The binder covers a mostly helical surface, with neighbouring loops, on the Hpt domain-containing protein of Mariprofundus sp. NF. It is an antibody Fv, numbered sequentially along each chain. All structures and outcomes here are model predictions, untested by experiment.

Target sequence: MREGVVAGMDSGLTTSALLDDEKLASLFTMIRAPGKREQLICAFESSGSEHVEKLKLAVAQNDREAFFKRLHSLKGSAGTMALCGLVAICSLREDDEHPLTVSQMSTCAKVVEEVYQHSCSLLRDYQKSSVL

Starting binder: VH: EVQLQESGPSLVKPSQTLSLTCSVTGDSITRNGWSWIRKFPGNKLEYMGYISSRGGTGYHPSLKSRISITRDTSKNQHYLQLSSVTTEDTATYYCANLKLEYWGEGTLVTVSA VL: DIVLTQSPATLSVTPGDSVSLSCRASQSVEFLLHWYQQKSHESPRLLIKYVLALESGIPSRFSGSGSGTDFTLSINSVETEDFGMYFCQQGTKNGVTFGGGTKLEIK

Folding the sequences together gives this model.
Amino acid sequence: MREGVVAGMDSGLTTSALLDDEKLASLFTMIRAPGKREQLICAFESSGSEHVEKLKLAVAQNDREAFFKRLHSLKGSAGTMALCGLVAICSLREDDEHPLTVSQMSTCAKVVEEVYQHSCSLLRDYQKSSVL
Amino acid sequence: EVQLQESGPSLVKPSQTLSLTCSVTGDSITRNGWSWIRKFPGNKLEYMGYISSRGGTGYHPSLKSRISITRDTSKNQHYLQLSSVTTEDTATYYCANLKLEYWGEGTLVTVSA
Amino acid sequence: DIVLTQSPATLSVTPGDSVSLSCRASQSVEFLLHWYQQKSHESPRLLIKYVLALESGIPSRFSGSGSGTDFTLSINSVETEDFGMYFCQQGTKNGVTFGGGTKLEIK
Repeated sequence: MREGVVAGMDSGLTTSALLDDEKLASLFTMIRAPGKREQLICAFESSGSEHVEKLKLAVAQNDREAFFKRLHSLKGSAGTMALCGLVAICSLREDDEHPLTVSQMSTCAKVVEEVYQHSCSLLRDYQKSSVL
Repeated sequence: EVQLQESGPSLVKPSQTLSLTCSVTGDSITRNGWSWIRKFPGNKLEYMGYISSRGGTGYHPSLKSRISITRDTSKNQHYLQLSSVTTEDTATYYCANLKLEYWGEGTLVTVSA
Repeated sequence: DIVLTQSPATLSVTPGDSVSLSCRASQSVEFLLHWYQQKSHESPRLLIKYVLALESGIPSRFSGSGSGTDFTLSINSVETEDFGMYFCQQGTKNGVTFGGGTKLEIK
């Protein structure tokens, strides 16, 4: 969702690229207690942080099986929290003819970490704005 | 499958208002935001602005005084109006979804006396 | 505005060659860099979003890399349908801008 009050055109596009605010609003409508919403965000932050660290470790160890396993796990957690940008990055795949290189896996891990951190920020900002 | 189609005049005189329609099929326009982009002669692309799924708008600063993006949910259409056009506004105009994943076919608009 | 500079402006190749196209940003766009293909008489087609994520239906011979200010689109074994224009695009809080394009043409 983009507000018409920002002088440039950039903040609504950035948010909508990473967070499906309609889907998140639906989730939070079902969860009325602010403490329960906090618990969900904390759970995502905790499990997501572990997945990101193990993804980076898989790259360092050139462990392709672990790398894709961690992408898949993070994709599931991100989907539950309406984090469409993180879902997109974690949907990275390869085929037998064009396997990902170590450099591409390293780039993916860096992008995943950055998107993960932004996603956590967006969830916290959404929580603050929905305190009504 | 979502499809977008631009329509409107191909020739507009200087100082007039350019009005274009984007017709959307395969989804309701209230489920997405929508963008307008133009491509000048010489292959330069310029993002013009958007209308969000909730109806808010944002415009390129250089066009802010002349541009309006609106929608009609009953017709499943969104619109671009660009006032006070000059020959420098000659371009191919595209509509797309907000994230620029799906684009219309584009329509060439020539501004000439 | 964030300026995206693409190089080379034109790249002449034979089908089967592997190529790399460069996009450089005047300031960091982090991971918010996307790639489009535009063939003659067609509209732009999204290839890669967020530096490296292939859009559905895009062949795996396309790949992206880079971060911050320096980005690369690679095509492993160019096919005849790949000739056309390639654009990078960024969308940050500073607005949406496109690169000037690289024309991939048959040698």

Binder residues are marked heavy-chain or light-chain, and the residues they contact belong to the target.

## Step 1

Problem: Is predicted binding better after heavy-chain p.Gly56Leu + light-chain p.Leu32Met + light-chain p.Leu52Lys, or not?

Solution: Not; it is worse. Neither the start nor this variant can be placed reliably on the target, so contacts cannot explain the effect of these CDR-H2, CDR-L1 and CDR-L2 substitutions. The start remains the running best.

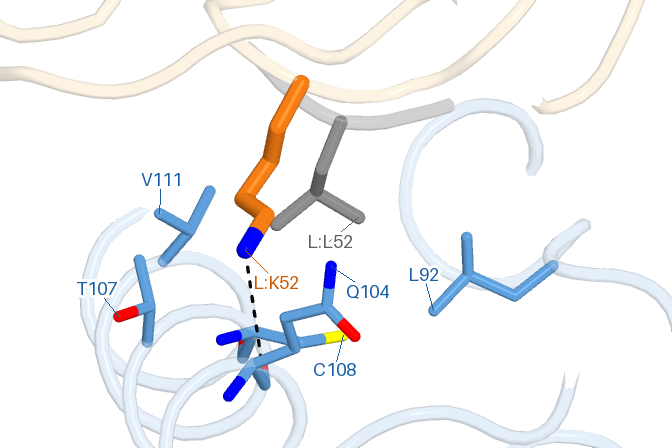
Light-chain p.Leu52Lys near target Leu92, Thr107 and Cys108, with the old side chain gray, the new one orange and target residues blue. Only one of the repeated predictions is pictured each time, with dashes for its possible hydrogen bonds; the description keeps to bonds found in a majority of the models.

## Step 2

Problem: Does the heavy-chain p.Ser53Arg + light-chain p.Leu52Ile variant gain or lose predicted affinity?

Solution: It gains, and becomes the running best. A credible binding mode emerges. In CDR-H2, heavy-chain Arg53 forms salt bridges with Asp21 and Glu22. In CDR-L2, light-chain Ile52 rests against Ile89, Thr107 and Cys108, a largely nonpolar patch suited to its hydrocarbon side chain. Either substitution, or both, could be responsible.

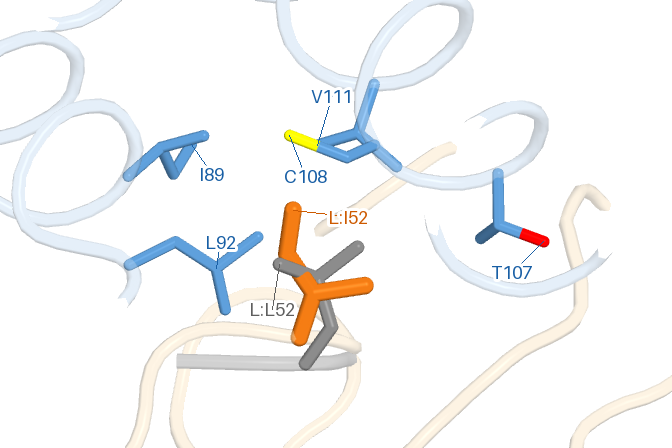
Light-chain p.Leu52Ile with target Ile89, Thr107 and Cys108.

## Step 3

Problem: Predict the consequence of heavy-chain p.Tyr59Asp for target engagement.

Solution: Probably no change. This CDR-H2 tyrosine only grazes Val5, whereas aspartate forms a salt bridge with Arg2. Light-chain Ile52 meanwhile loses Thr107. An ion pair so near the target's terminus may be too exposed to add much. The running best stays.

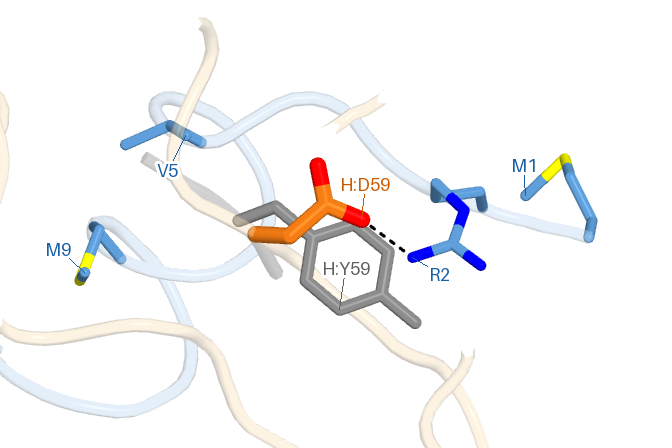
Heavy-chain p.Tyr59Asp with target Arg2, Val5 and Met9.

## Step 4

Problem: Is heavy-chain p.Tyr59Leu expected to be at least as good as the running best?

Solution: Yes, it roughly matches it, but is not adopted. Leucine brushes Val5 and Ala7, as lightly as tyrosine meets Val5. With aromatic, acidic and aliphatic residues faring alike, this position appears peripheral.

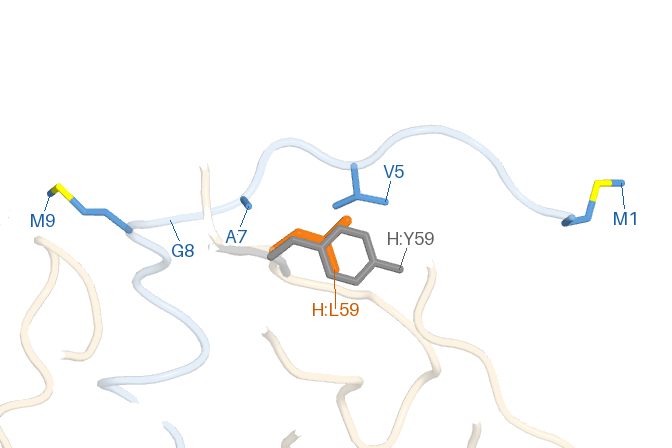
Heavy-chain p.Tyr59Leu with target Val5, Ala7 and Met9.

## Step 5

Problem: After heavy-chain p.Arg54Lys + heavy-chain p.Lys99Val + light-chain p.Phe31Asn, how well is this binder predicted to bind?

Solution: Probably better than before, and all three are carried forward. In CDR-L1, light-chain Phe31 lies across Leu18, Val111, Glu114, Val115 and His118; the smaller asparagine keeps Val111 and hydrogen-bonds to Glu114. In CDR-H3, heavy-chain Val99 gives up lysine's hydrogen bond to the Ser16 backbone and nestles against Ser16 and Ala17. Heavy-chain position 54, in CDR-H2, has no persistent contact either way.

The binder also repositions: light-chain Glu30 reaches His118, light-chain Val96 reaches Leu13, and light-chain Arg61 leaves His98. No single substitution can take the credit.

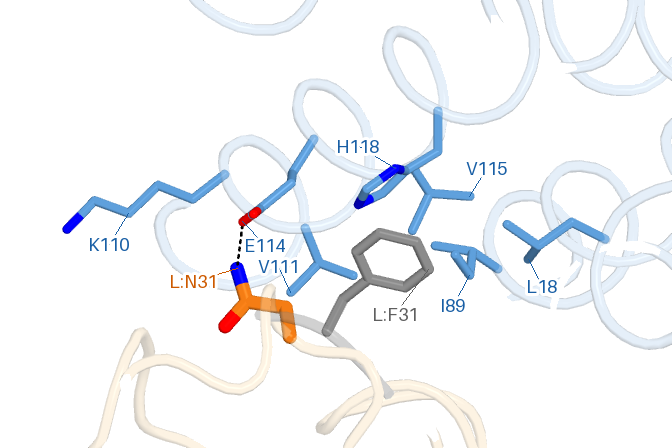
Light-chain p.Phe31Asn with target Leu18, Val111, Glu114 and His118.

## Step 6

Problem: Does light-chain p.Asn31Val improve predicted binding, or not?

Solution: It does not; the prediction is worse, so asparagine stays. Valine touches Val111 and Glu114 but cannot donate a side-chain hydrogen bond to the carboxylate. Light-chain Ser67 gains Lys110, while light-chain Glu30 loses His118. The amide's bond to Glu114 therefore seems useful.

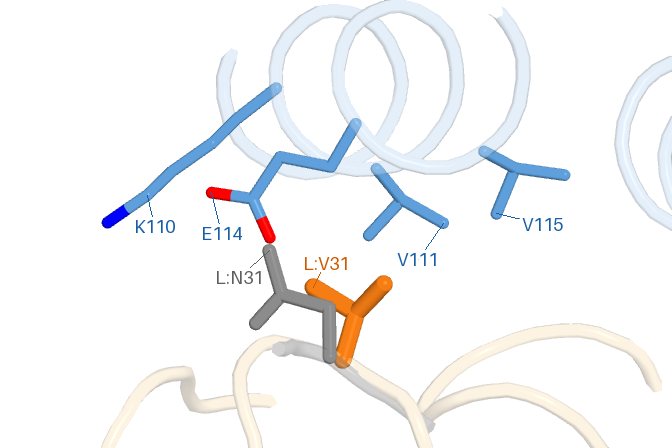
Light-chain p.Asn31Val with target Val111 and Glu114.

## Step 7

Problem: Tell me whether light-chain p.Tyr50Gln gains or loses affinity in the model.

Solution: It loses heavily and is discarded. This CDR-L2 tyrosine hydrogen-bonds to the Ala17 backbone and lies against Leu18, Gly85 and Ile89. With glutamine, the model finds no dependable placement for the binder. A flexible amide probably cannot replace a broad ring that covers nonpolar surface while positioning a hydroxyl.

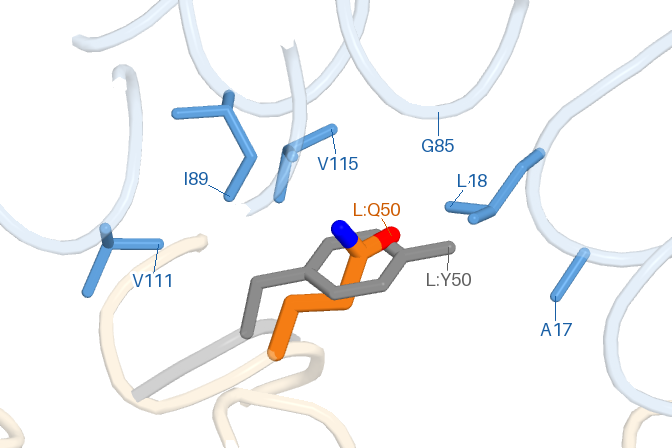
Light-chain p.Tyr50Gln with target Ala17, Leu18, Gly85 and Ile89.

## Step 8

Problem: Predict what heavy-chain p.Leu98Phe does to target engagement.

Solution: Probably much weaker engagement, so leucine stays. This CDR-H3 residue makes hydrophobic contact with Leu13, and with phenylalanine the binding mode becomes uncertain. Both side chains are nonpolar, so the larger, rigid ring may simply not fit.

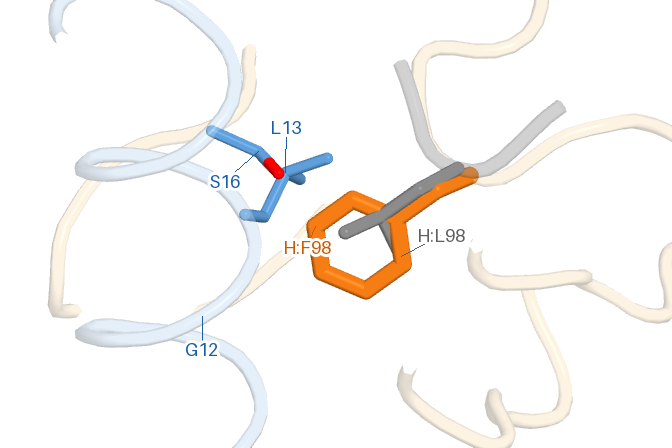
Heavy-chain p.Leu98Phe with target Gly12, Leu13 and Ser16.

## Step 9

Problem: I need a binder predicted to at least equal the running best. Does heavy-chain p.Tyr50Phe + light-chain p.Asn31Glu + light-chain p.Ile52Phe clear that bar?

Solution: No, it falls far short and is dropped, with no trustworthy model of the complex. In the running best, heavy-chain Tyr50 in CDR-H2 skims Met9, light-chain Asn31 bonds to Glu114, and light-chain Ile52 meets Thr107, Cys108 and Val111. The new glutamate might repel Glu114, or the light-chain phenylalanine might crowd its patch, but the causes cannot be separated.

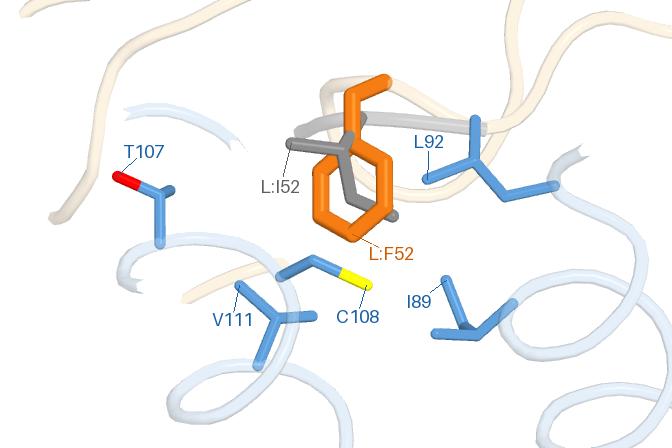
Light-chain p.Ile52Phe with target Thr107, Cys108 and Val111.

## Step 10

Problem: How well is the binder expected to bind after light-chain p.Val51Leu?

Solution: Probably less well, so valine is retained. Both side chains touch Val111 from CDR-L2, but with leucine, light-chain Glu30 loses His118. The extra length may nudge the neighbouring loop away without finding new surface.

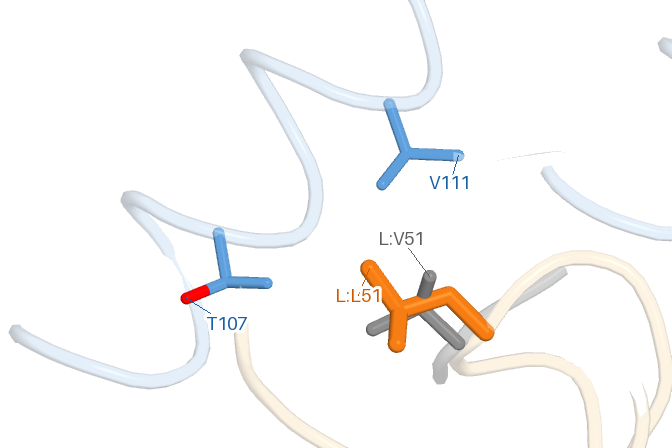
Light-chain p.Val51Leu with target Thr107 and Val111.

## Step 11

Problem: Is modelled binding better after light-chain p.Gly91Leu, or not?

Solution: Better, yes, and this becomes the running best. The CDR-L3 glycine scarcely reaches Thr14, while leucine presses against Leu13 and Thr14. Leu13 also gains heavy-chain Tyr50 as a neighbour and loses light-chain Val96. The added side chain plausibly fills a gap beside nonpolar surface.

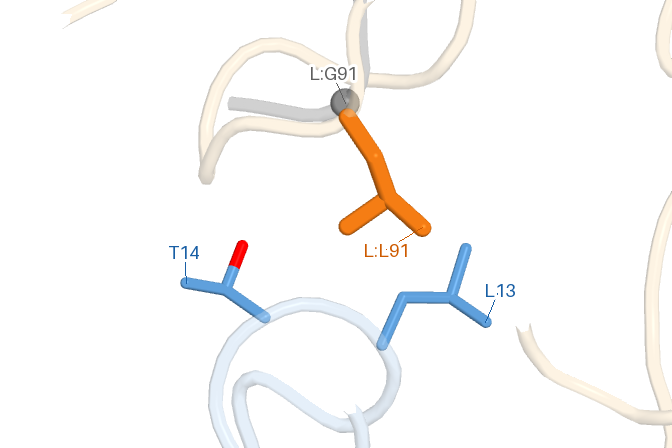
Light-chain p.Gly91Leu with target Leu13 and Thr14.

## Step 12

Problem: Does the light-chain p.Gly95Tyr variant gain or lose computed affinity?

Solution: It gains, and is carried forward. This CDR-L3 glycine has no lasting contact, and tyrosine only grazes Leu13, so the benefit looks indirect. Light-chain Asn94 now hydrogen-bonds to the Leu13 backbone, and light-chain Leu32 meets Leu18. Light-chain Leu91 loses Leu13 but gains a backbone hydrogen bond to Thr14. Replacing a flexible glycine may settle the loop into a more suitable shape.

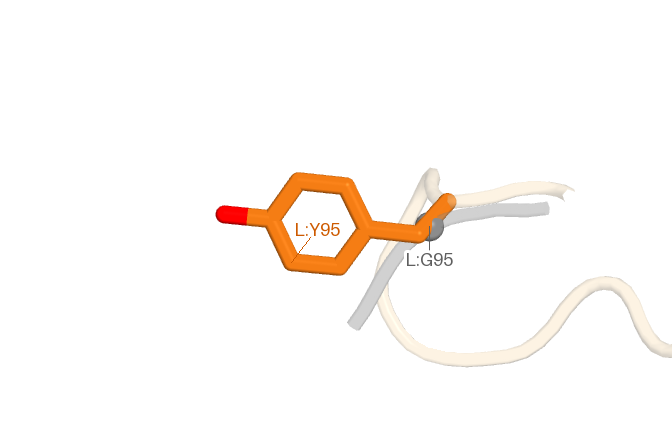
Light-chain p.Gly95Tyr, with no target residue close enough to be drawn.

## Step 13

Problem: Predict the consequence of heavy-chain p.Leu98Thr + light-chain p.Tyr50Thr + light-chain p.Ile52Val for target engagement.

Solution: Probably far weaker engagement; none is kept. Heavy-chain Thr98 still touches Leu13. Light-chain Thr50 keeps Ile89 but loses Leu18, Gly85, Ala88 and the Ala17 hydrogen bond. Light-chain Val52 trades Thr107 and Cys108 for Val111.

As the binder shifts, light-chain Ala53 gains Ala88 and light-chain Asn94 leans on Leu13, but light-chain Glu30 and Ser60 release His118 and His98, respectively. Step 7 makes the missing tyrosine a likely contributor, though it is not isolated here.

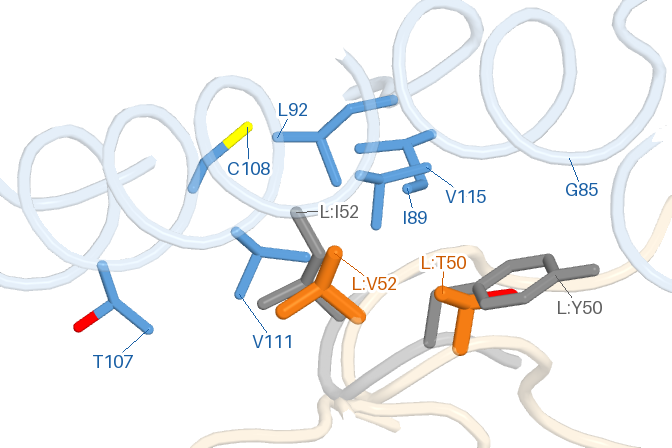
Light-chain p.Tyr50Thr + p.Ile52Val with target Ile89, Thr107, Cys108 and Val111.

## Step 14

Problem: Does heavy-chain p.Arg53Leu meet the bar set by the running best?

Solution: Yes, it is predicted to match it, though arginine is retained. Leucine loses the salt bridges to Asp21 and Glu22 but still rests on Glu22, and heavy-chain Leu98 gains Ser16. The charge appears dispensable here, perhaps because water competes for these ion pairs.

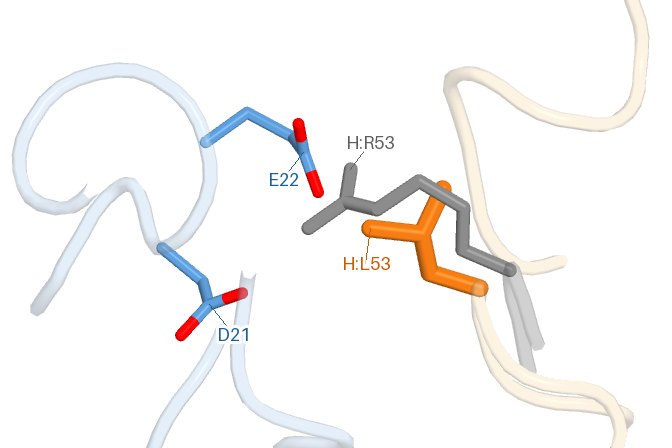
Heavy-chain p.Arg53Leu with target Asp21 and Glu22.

## What the target asks of a binder

The overall best comes from step 12, with a confidently modelled interface and far better predicted binding than the start. It carries heavy-chain p.Ser53Arg + p.Arg54Lys + p.Lys99Val and light-chain p.Phe31Asn + p.Leu52Ile + p.Gly91Leu + p.Gly95Tyr.

Final binder: VH: EVQLQESGPSLVKPSQTLSLTCSVTGDSITRNGWSWIRKFPGNKLEYMGYISRKGGTGYHPSLKSRISITRDTSKNQHYLQLSSVTTEDTATYYCANLVLEYWGEGTLVTVSA VL: DIVLTQSPATLSVTPGDSVSLSCRASQSVENLLHWYQQKSHESPRLLIKYVIALESGIPSRFSGSGSGTDFTLSINSVETEDFGMYFCQQLTKNYVTFGGGTKLEIK

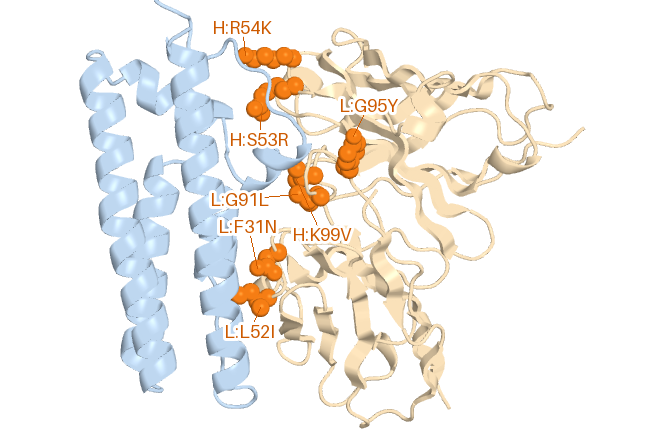
The final complex, with the target pale blue, the binder pale orange and side chains that differ from the start as orange spheres.

The predictions favor tyrosine at light-chain 50, spanning Ala17, Leu18 and Ile89, and leucine at heavy-chain 98 against Leu13. On the nearby helix, they favor a hydrogen-bonding amide at light-chain 31 for Glu114 and compact valine at light-chain 51 for Val111. Light-chain Ile52 covers Thr107 and Cys108, although its contribution is never isolated. In CDR-L3, leucine at 91 and tyrosine at 95 are preferred to glycine, with the loop hydrogen-bonding to Leu13 and Thr14.

The predictions argue against removing the ring at light-chain 50, enlarging heavy-chain 98 or light-chain 51, and making light-chain 31 nonpolar. Salt bridges from heavy-chain 53 or 59 offer no clear predicted advantage over leucine there.